# Fitting a minibinder to dihydroneopterin aldolase

The surface this binder covers on Helicobacter dihydroneopterin aldolase is part oily and part charged. Loops put out leucine and isoleucine side chains, while the neighboring helices add a proline and a mix of acidic and basic residues. The 73-residue minibinder meets this surface mainly with its first and third helices.

Target sequence: MTLLLQNLSLKAIIGILPQEREIPQEIIIDGEFSYEYKGEYLNYVEIVEFLKSEIEGNSYGLLEEALEDLREKIQAQFPSLTHFTLSIKKPEILSDCIVGAKISV

Starting binder: NNSSSNSSRARAERLERYFPILARAEEEFERSGGNPEAAVELAERELREAGEEKYYALYLREFRRLVRAIAAQ

In silico complex, binder last:
């Protein structure tokens, strides 16, 4: 069973530039969360609320660092997951393109 | 304290150590009229003095990418 999370939009302090440390920016989160069904469905609302809480609570710098930290915390919080993908994009930092990072576990 | 892990605290401490350097390098970028090479040179020199390459190299790489992209706009 795989849960889809697409186009989760948050305002967050994330990034290494001075303005990124002071002014929340929009980030777009996508993910796929796979688990073995054993009579209970995984609650995607819990995953969304966990992501929001961790991102708001940690003011991450590099996207790669955020994704590595979130990977560890997601695995601990949702032990039924067999694998997942997670990406964070920063649509506002460049005028010509959207940049981001992705981790697969 | 309750919301922190050792790895989360280590990441936060590295960002706190490196951010002032990146802020000065961004000021150099602006002061030089958007010259990414001047900013990157300053950042690399000061990051090398402040930490280990395995930790600051990613910060420097991201900073370099961003200032070069902004300068190309």
């Amino acid at each position: 069973m795989t849960l889809l999370l697409q186009n989760l939009s948050l305002k967050a302090i994330i990034g290494i530039l001075p303005q990124e440390r002071e002014i929340p920016q929009e980030i777009i989160i996508d993910g796929e969360f796979s688990y073995e069904y054993k009579g209970e469905y995984l609650n995607y609302v819990e995953i969304v609320e966990f992501l929001k809480s961790e991102i708001e609570g940690n003011s991450y710098g590099l996207l790669e660092e955020a994704l590595e930290d979130l990977r560890e915390k997601i695995q601990a919080q949702f032990p039924s997951l067999t694998h997942f993908t997670l990406s964070i994009k920063k649509p506002e930092i460049l005028s010509d393109c959207i940049v981001g990072a992705k981790i697969s576990v | 304290n309750n919301s922190s892990s050792n790895s989360s605290r280590a990441r936060a401490e590295r960002l706190e150590r490196y951010f002032p350097i990146l802020a000065r390098a961004e000021e150099e970028f602006e002061r030089s009229g958007g010259n990414p090479e001047a900013a990157v040179e300053l950042a690399e020199r000061e990051l090398r003095e402040a930490g280990e390459e395995k930790y600051y190299a990613l910060y420097l790489r991201e900073f370099r990418r961003l200032v070069r992209a902004i300068a190309a706009q």

All structures here are computed, as is every verdict on whether a swap strengthens, weakens or preserves binding; nothing is measured. Each mutant is built on and compared with the reference, the best design so far, which at first is the starting binder.

## Helix 3 and the hydrophobic loops

Predicted binding by the E62K mutant trails that of the reference. The binder's Glu62, on helix 3, rests against target Ile16 and Leu62, and with lysine there the complex has no reliable modelled arrangement. Target Lys90 lies nearby, so a positive charge may be unwelcome.

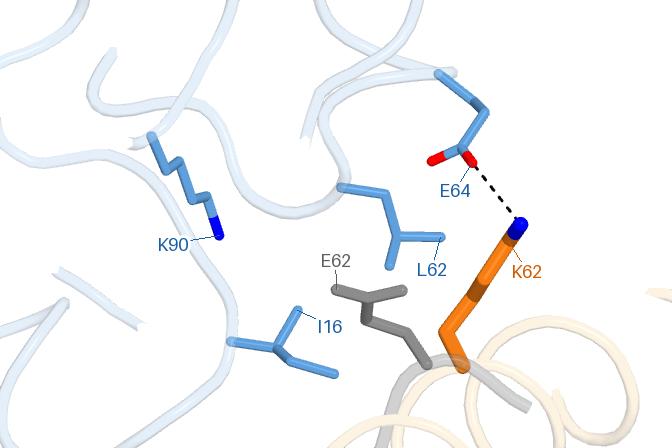
E62K beside target Ile16, Leu62, Glu64 and Lys90, with the old side chain in gray, the new one in orange and target residues in blue. These views use one predicted model apiece and draw its polar contacts as dashes; the text goes by what most predictions agree on, which may be fewer bonds.

Introducing Y59F lowers the binder's predicted affinity. Its Tyr59 lies against target Ile16, Leu62 and Glu65 and forms a hydrogen bond to that glutamate. Phenylalanine keeps the ring but lacks the hydroxyl, and the mutant cannot be placed with confidence. The hydroxyl probably helps where oily surface meets charged surface.

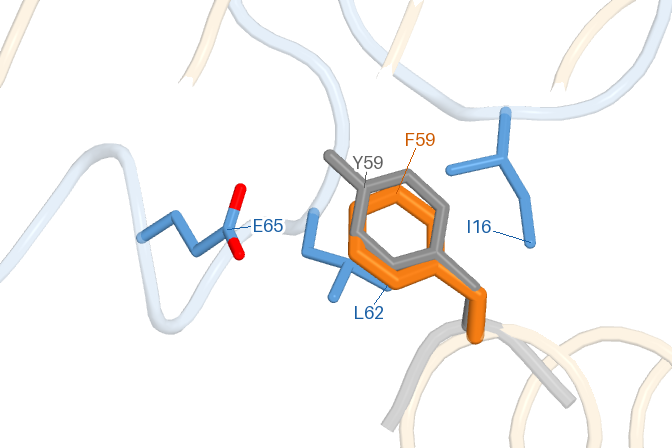
Y59F with target Ile16, Leu62 and Glu65.

The Y59N mutant is expected to bind less tightly than the reference. Asparagine can form hydrogen bonds, but it is likely too short to reach target Glu65 or cover Ile16 and Leu62 as tyrosine does. Its placement is uncertain too. Together, the two swaps suggest that this position uses both the ring and its polar tip.

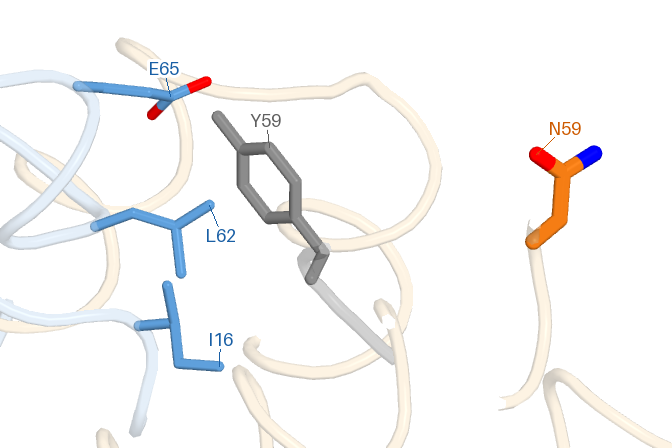
Y59N laid onto the earlier design's pose, near target Ile16, Leu62 and Glu65.

Computed binding by P20A+I70V falls short of the reference. The binder's Pro20, on helix 1, has no lasting contact with the target, and its Ile70, on helix 3, only grazes target Leu17 and Leu94. The mutant yields no dependable pose. Such sparse contacts do not explain the loss, and neither swap can be singled out.

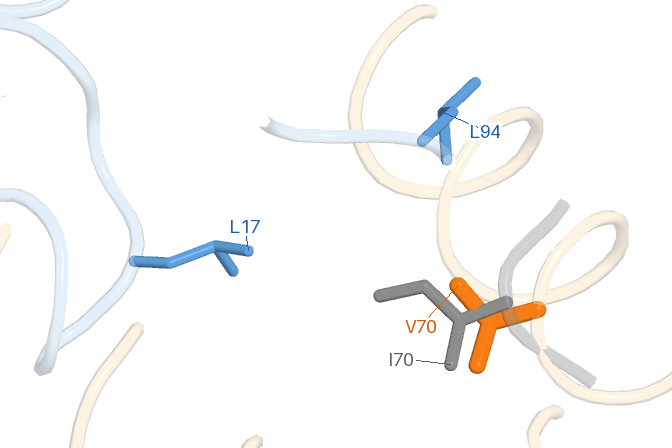
I70V overlaid on the earlier design's pose, with target Leu17 and Leu94.

## Helix 1 around target Arg21 and Gly61

Adding F19Y+L58F decreases modelled affinity. In the reference, binder Phe19 sits against target Pro18 and Arg21, while binder Leu58, on helix 3, brushes target Leu62. One swap adds a hydroxyl and the other a bulky ring. Either might disturb the fit, but the mutant's position is too uncertain to tell.

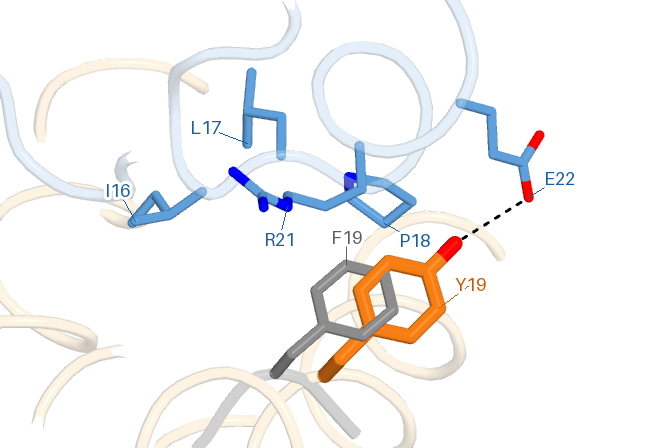
F19Y among target Ile16, Leu17, Pro18, Arg21 and Glu22.

The L15E mutant is predicted to bind more tightly than the reference. Where binder Leu15 simply leans on target Gly61, glutamate makes a hydrogen bond to its backbone, which glycine leaves accessible. The swap also brings a negative charge near target Glu65, apparently at a tolerable cost.

Other contacts adjust. Binder Arg14 and Arg61 gain salt bridges to target Glu65 and Glu64 respectively, and binder Phe19 trades target Pro18 for Ile16. The benefit may come from this wider settling as much as from the hydrogen bond. L15E is carried forward in the new reference.

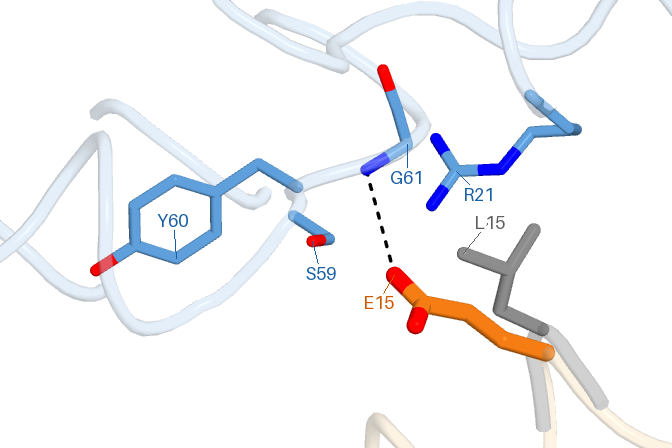
L15E with target Arg21, Ser59, Tyr60 and Gly61.

With F19Y on its own, predicted binding falls far behind the new reference. Binder Phe19 now nestles among target Ile16, Arg21 and Gly61, and the tyrosine version finds no convincing pose. The only difference is a hydroxyl, which suggests that the site lacks either room for it or a partner to replace the water it would shed.

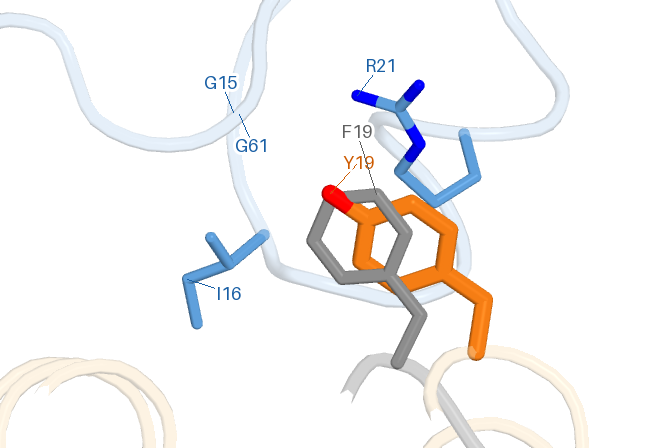
F19Y against target Gly15, Ile16, Arg21 and Gly61.

Introducing F19L sharply reduces computed affinity. Leucine is still hydrophobic, yet the binder can no longer be positioned reliably. An oily side chain alone seems insufficient: spanning target Ile16, Arg21 and Gly61 probably takes the reach and flat face of phenylalanine.

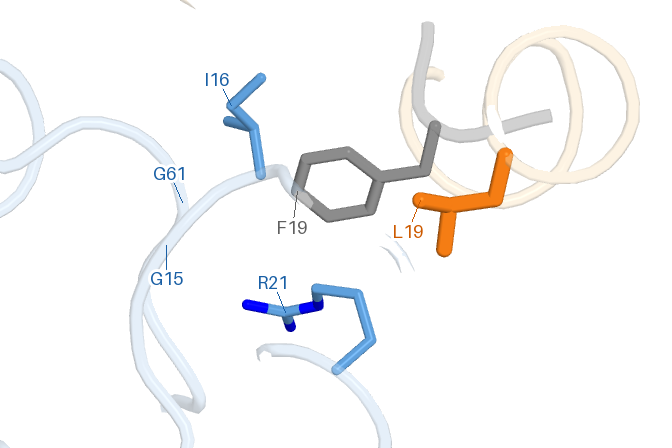
F19L against target Gly15, Ile16, Arg21 and Gly61.

## Along both interface helices

The E26I mutant is expected to hold the target less tightly than the reference. Binder Glu26, on helix 1, touches target Pro18, and isoleucine reaches Leu17 as well. Elsewhere, binder Arg11 gains a hydrogen bond to target Asn58, binder Glu15 a salt bridge to target Arg21, and binder Gln73 a contact with target Leu94.

Against that, the binder loses Ser8's hydrogen bond to target Asp69, Arg11's contact with target Glu65 and Arg61's salt bridge to target Glu64. These distant losses may outweigh the gains.

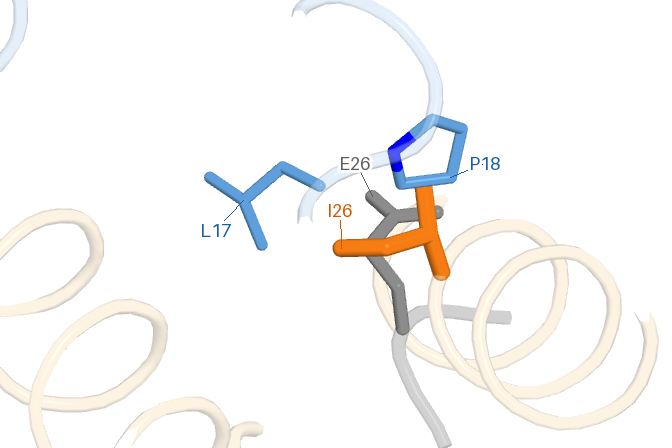
E26I next to target Leu17 and Pro18.

Modelled binding by R14E is far weaker than that of the reference. Binder Arg14, on helix 1, forms a salt bridge with target Glu65, and reversing its charge leaves no trustworthy pose. Repulsion is a likely cause, since the new glutamate would join binder Glu15 near the same acidic target residue.

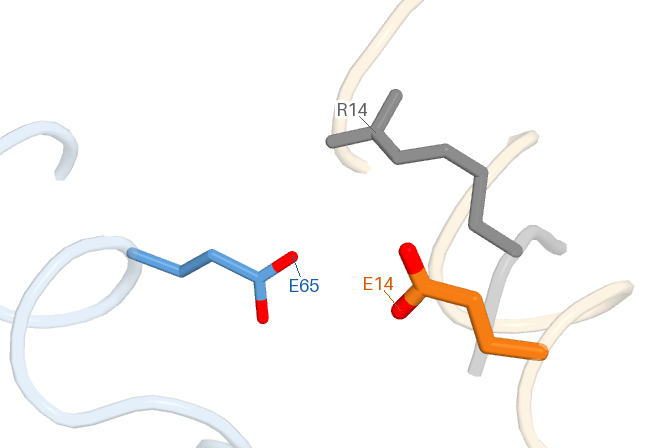
R14E and target Glu65.

Putting F19W+A69L into the binder greatly decreases its predicted affinity. Both swaps enlarge a side chain that already meets the target: Phe19 at target Ile16, Arg21 and Gly61, and Ala69, on helix 3, at target Leu94. Crowding is plausible at either site, but the mutant's placement is unresolved and the blame cannot be divided.

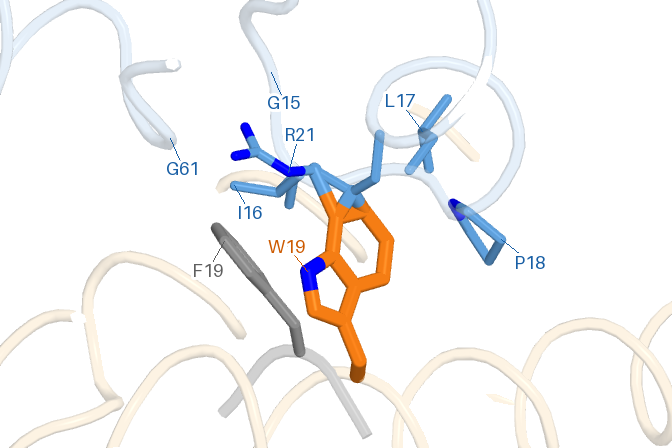
F19W with target Gly15, Ile16, Leu17, Pro18, Arg21 and Gly61.

The L58P mutant should, by prediction, bind more tightly than the reference. Binder Leu58 by now rests against target Leu62, whereas proline hardly reaches it. Binder Arg14 loses its salt bridge to target Glu65 and binder Glu15 its hydrogen bond to target Gly61, although a close approach between the positive charges of binder Arg11 and target Lys73 also disappears.

These contacts do not readily explain the gain. Proline restricts the backbone and often disrupts helices, so it may subtly reshape helix 3. L58P joins L15E in the reference.

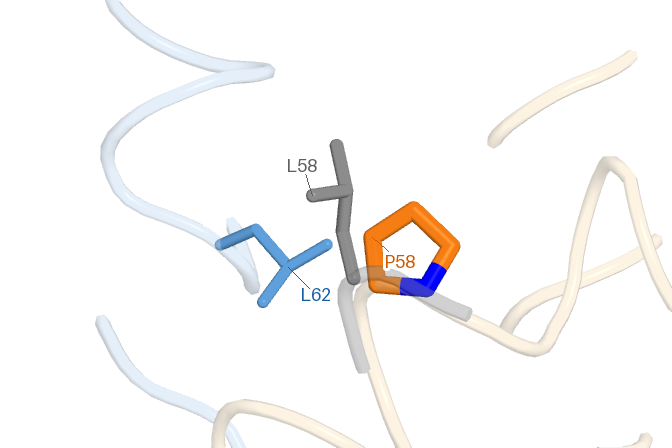
L58P beside target Leu62.

## Target Pro18 and the binder's N-terminal loop

Predicted binding by S4F+E26Y surpasses that of the reference. In the binder's opening loop, Ser4 touches target Glu72, while phenylalanine finds no consistent partner. On helix 1, Tyr26 keeps glutamate's contact with target Pro18 and adds Leu17.

Aromatic rings stack well on proline, making tyrosine a tempting explanation, but the swaps are not tested separately. Isoleucine reaches the same two residues in the earlier mutant and fares worse, so touching them is no guarantee. Both swaps are carried forward.

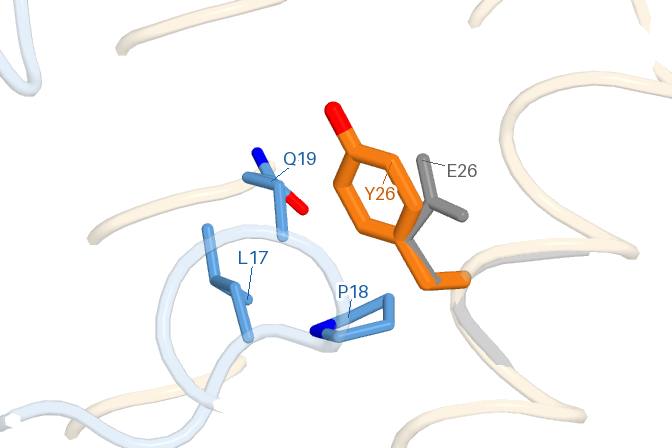
E26Y with target Leu17, Pro18 and Gln19.

Introducing A23R leaves computed affinity about the same. Binder Ala23, on helix 1, contacts target Pro18, and arginine preserves this while adding a salt bridge to target Glu22. Binder Glu62 also ceases to sit close to the like-charged target Glu64. The cost of ordering a long, well-hydrated side chain may cancel these benefits. The reference keeps alanine.

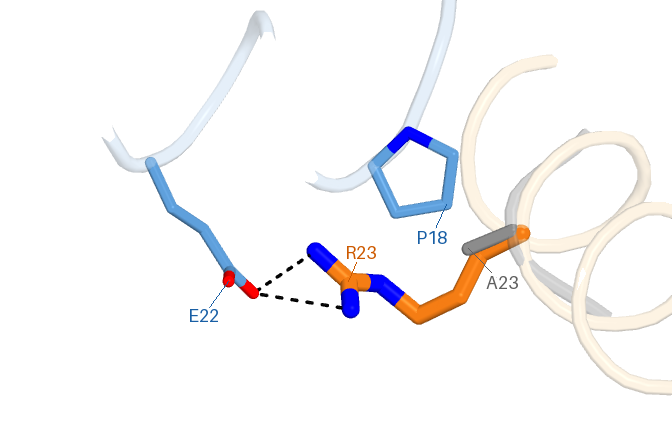
A23R near target Pro18 and Glu22.

The S3T mutant is expected to bind about as well as the reference. Binder Ser3 only skims target Lys73, and threonine makes no persistent contact. A conservative swap in a peripheral loop probably has little to act on, and it is not kept.

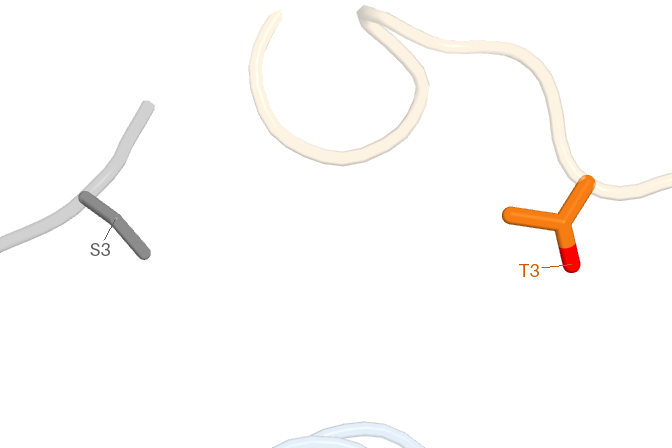
S3T with the old binder laid onto the new pose and no target residue close enough to draw.

## Around the target's acidic helix

Computed binding by R11Y trails that of the reference. Binder Arg11, on helix 1, lies along target Tyr60 and Glu65 and forms a salt bridge with Asp69. Tyrosine retains only the Glu65 contact. Binder Glu62 no longer sits close to target Glu64, but that apparently cannot make up for losing a positive charge on an acidic patch.

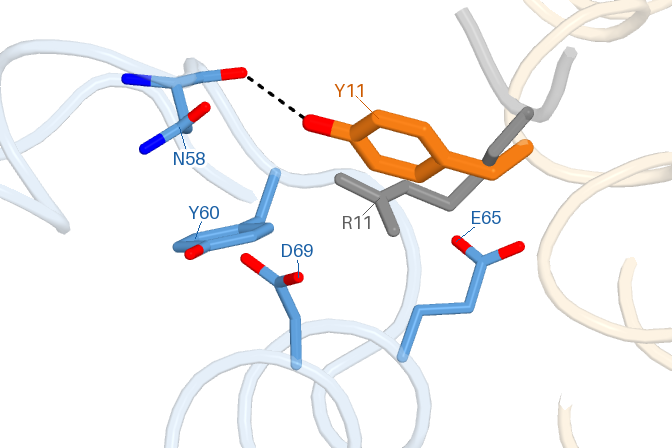
R11Y with target Asn58, Tyr60, Glu65 and Asp69.

Swapping in E62I lowers predicted affinity. Isoleucine keeps binder Glu62's contacts with target Ile16 and Leu62 and removes a negative charge near target Glu64, so the contacts do not account for the drop. Glutamate may benefit from longer-range attraction to target Lys90, or suit a partly water-exposed position.

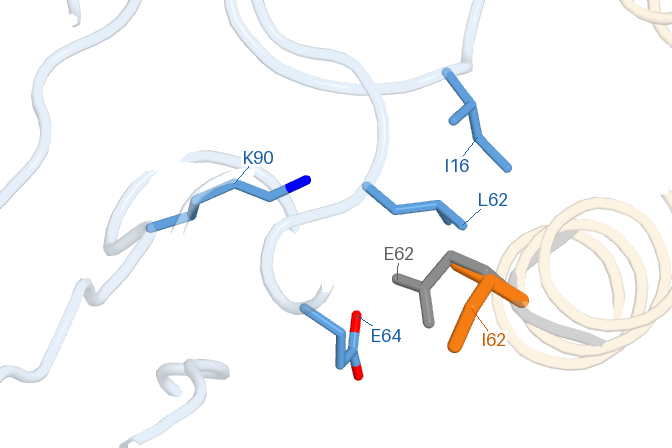
E62I among target Ile16, Leu62, Glu64 and Lys90.

The R11N mutant is predicted to bind more weakly than the reference. Short, neutral asparagine holds none of arginine's contacts with target Tyr60, Glu65 and Asp69, and the binder shifts. Its Arg14 now meets target Tyr60 and hydrogen-bonds to the backbone of target Ser59, but also approaches the positive target Arg21, while its Glu62 parts from target Glu64. As with tyrosine, losing the link to Asp69 seems costly.

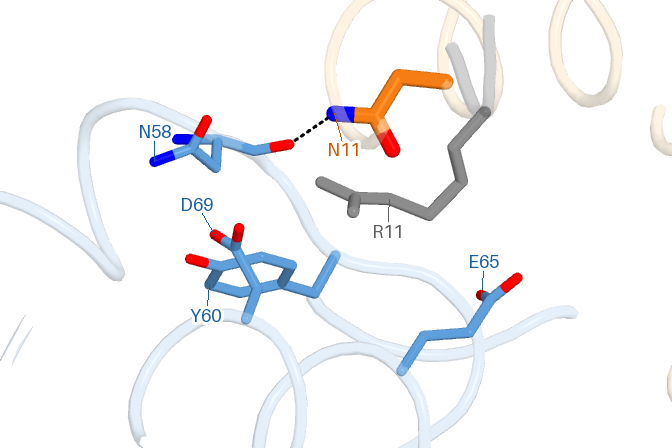
R11N with target Asn58, Tyr60, Glu65 and Asp69.

Modelled binding by E62L falls below that of the reference. Leucine also maintains contact with target Ile16 and Leu62 and removes the charge near Glu64, while binder Gln73 stops resting against target Ser95. Leucine suits helices well, so isoleucine's branched shape is unlikely to be the whole problem. Alongside E62K, these swaps suggest that the negative charge itself is useful.

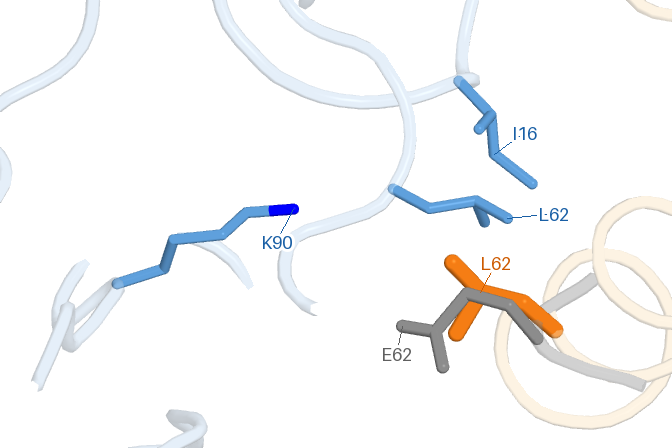
E62L beside target Ile16, Leu62 and Lys90.

## The whole interface

The best design carries S4F+L15E+E26Y+L58P, and its predicted binding is far better than that of the starting binder, with a confidently modelled interface.

Its sequence: NNSFSNSSRARAEREERYFPILARAYEEFERSGGNPEAAVELAERELREAGEEKYYAPYLREFRRLVRAIAAQ

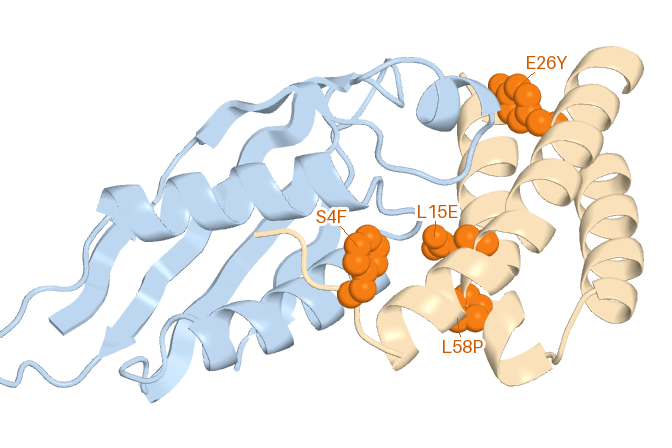
The whole final complex, with the target in pale blue, the binder in pale orange and side chains that differ from the start as orange spheres.

The predictions favor a binder that covers the target's hydrophobic loops. Binder Phe19, Leu22, Tyr59 and Glu62 gather around target Ile16, with the latter two also covering target Leu62. Binder Tyr26, Phe63 and Leu66 meet target Leu17, and binder Ala23 and Tyr26 cover target Pro18. At the edges, binder Ser8 and Arg11 make polar links to target Asp69, binder Ala69 touches target Leu94, and binder Gln73 hydrogen-bonds to target Ser95.

On the binder, the clearest predicted preferences are phenylalanine's plain ring at 19, tyrosine's ring and hydroxyl at 59, a long positive side chain at 11 and glutamate at 62. Glu15 and Pro58 are favored too, although neither is a main contact in the final complex. Tyr26 is supported only in combination with Phe4.

The predictions argue against resizing the binder's Phe19, placing an acid at 14, replacing Arg11 with a neutral residue, or making position 62 oily or positive. They also give little reason to chase extra contacts for their own sake: isoleucine at 26 and arginine at 23 each touch more of the target, and neither improves computed binding.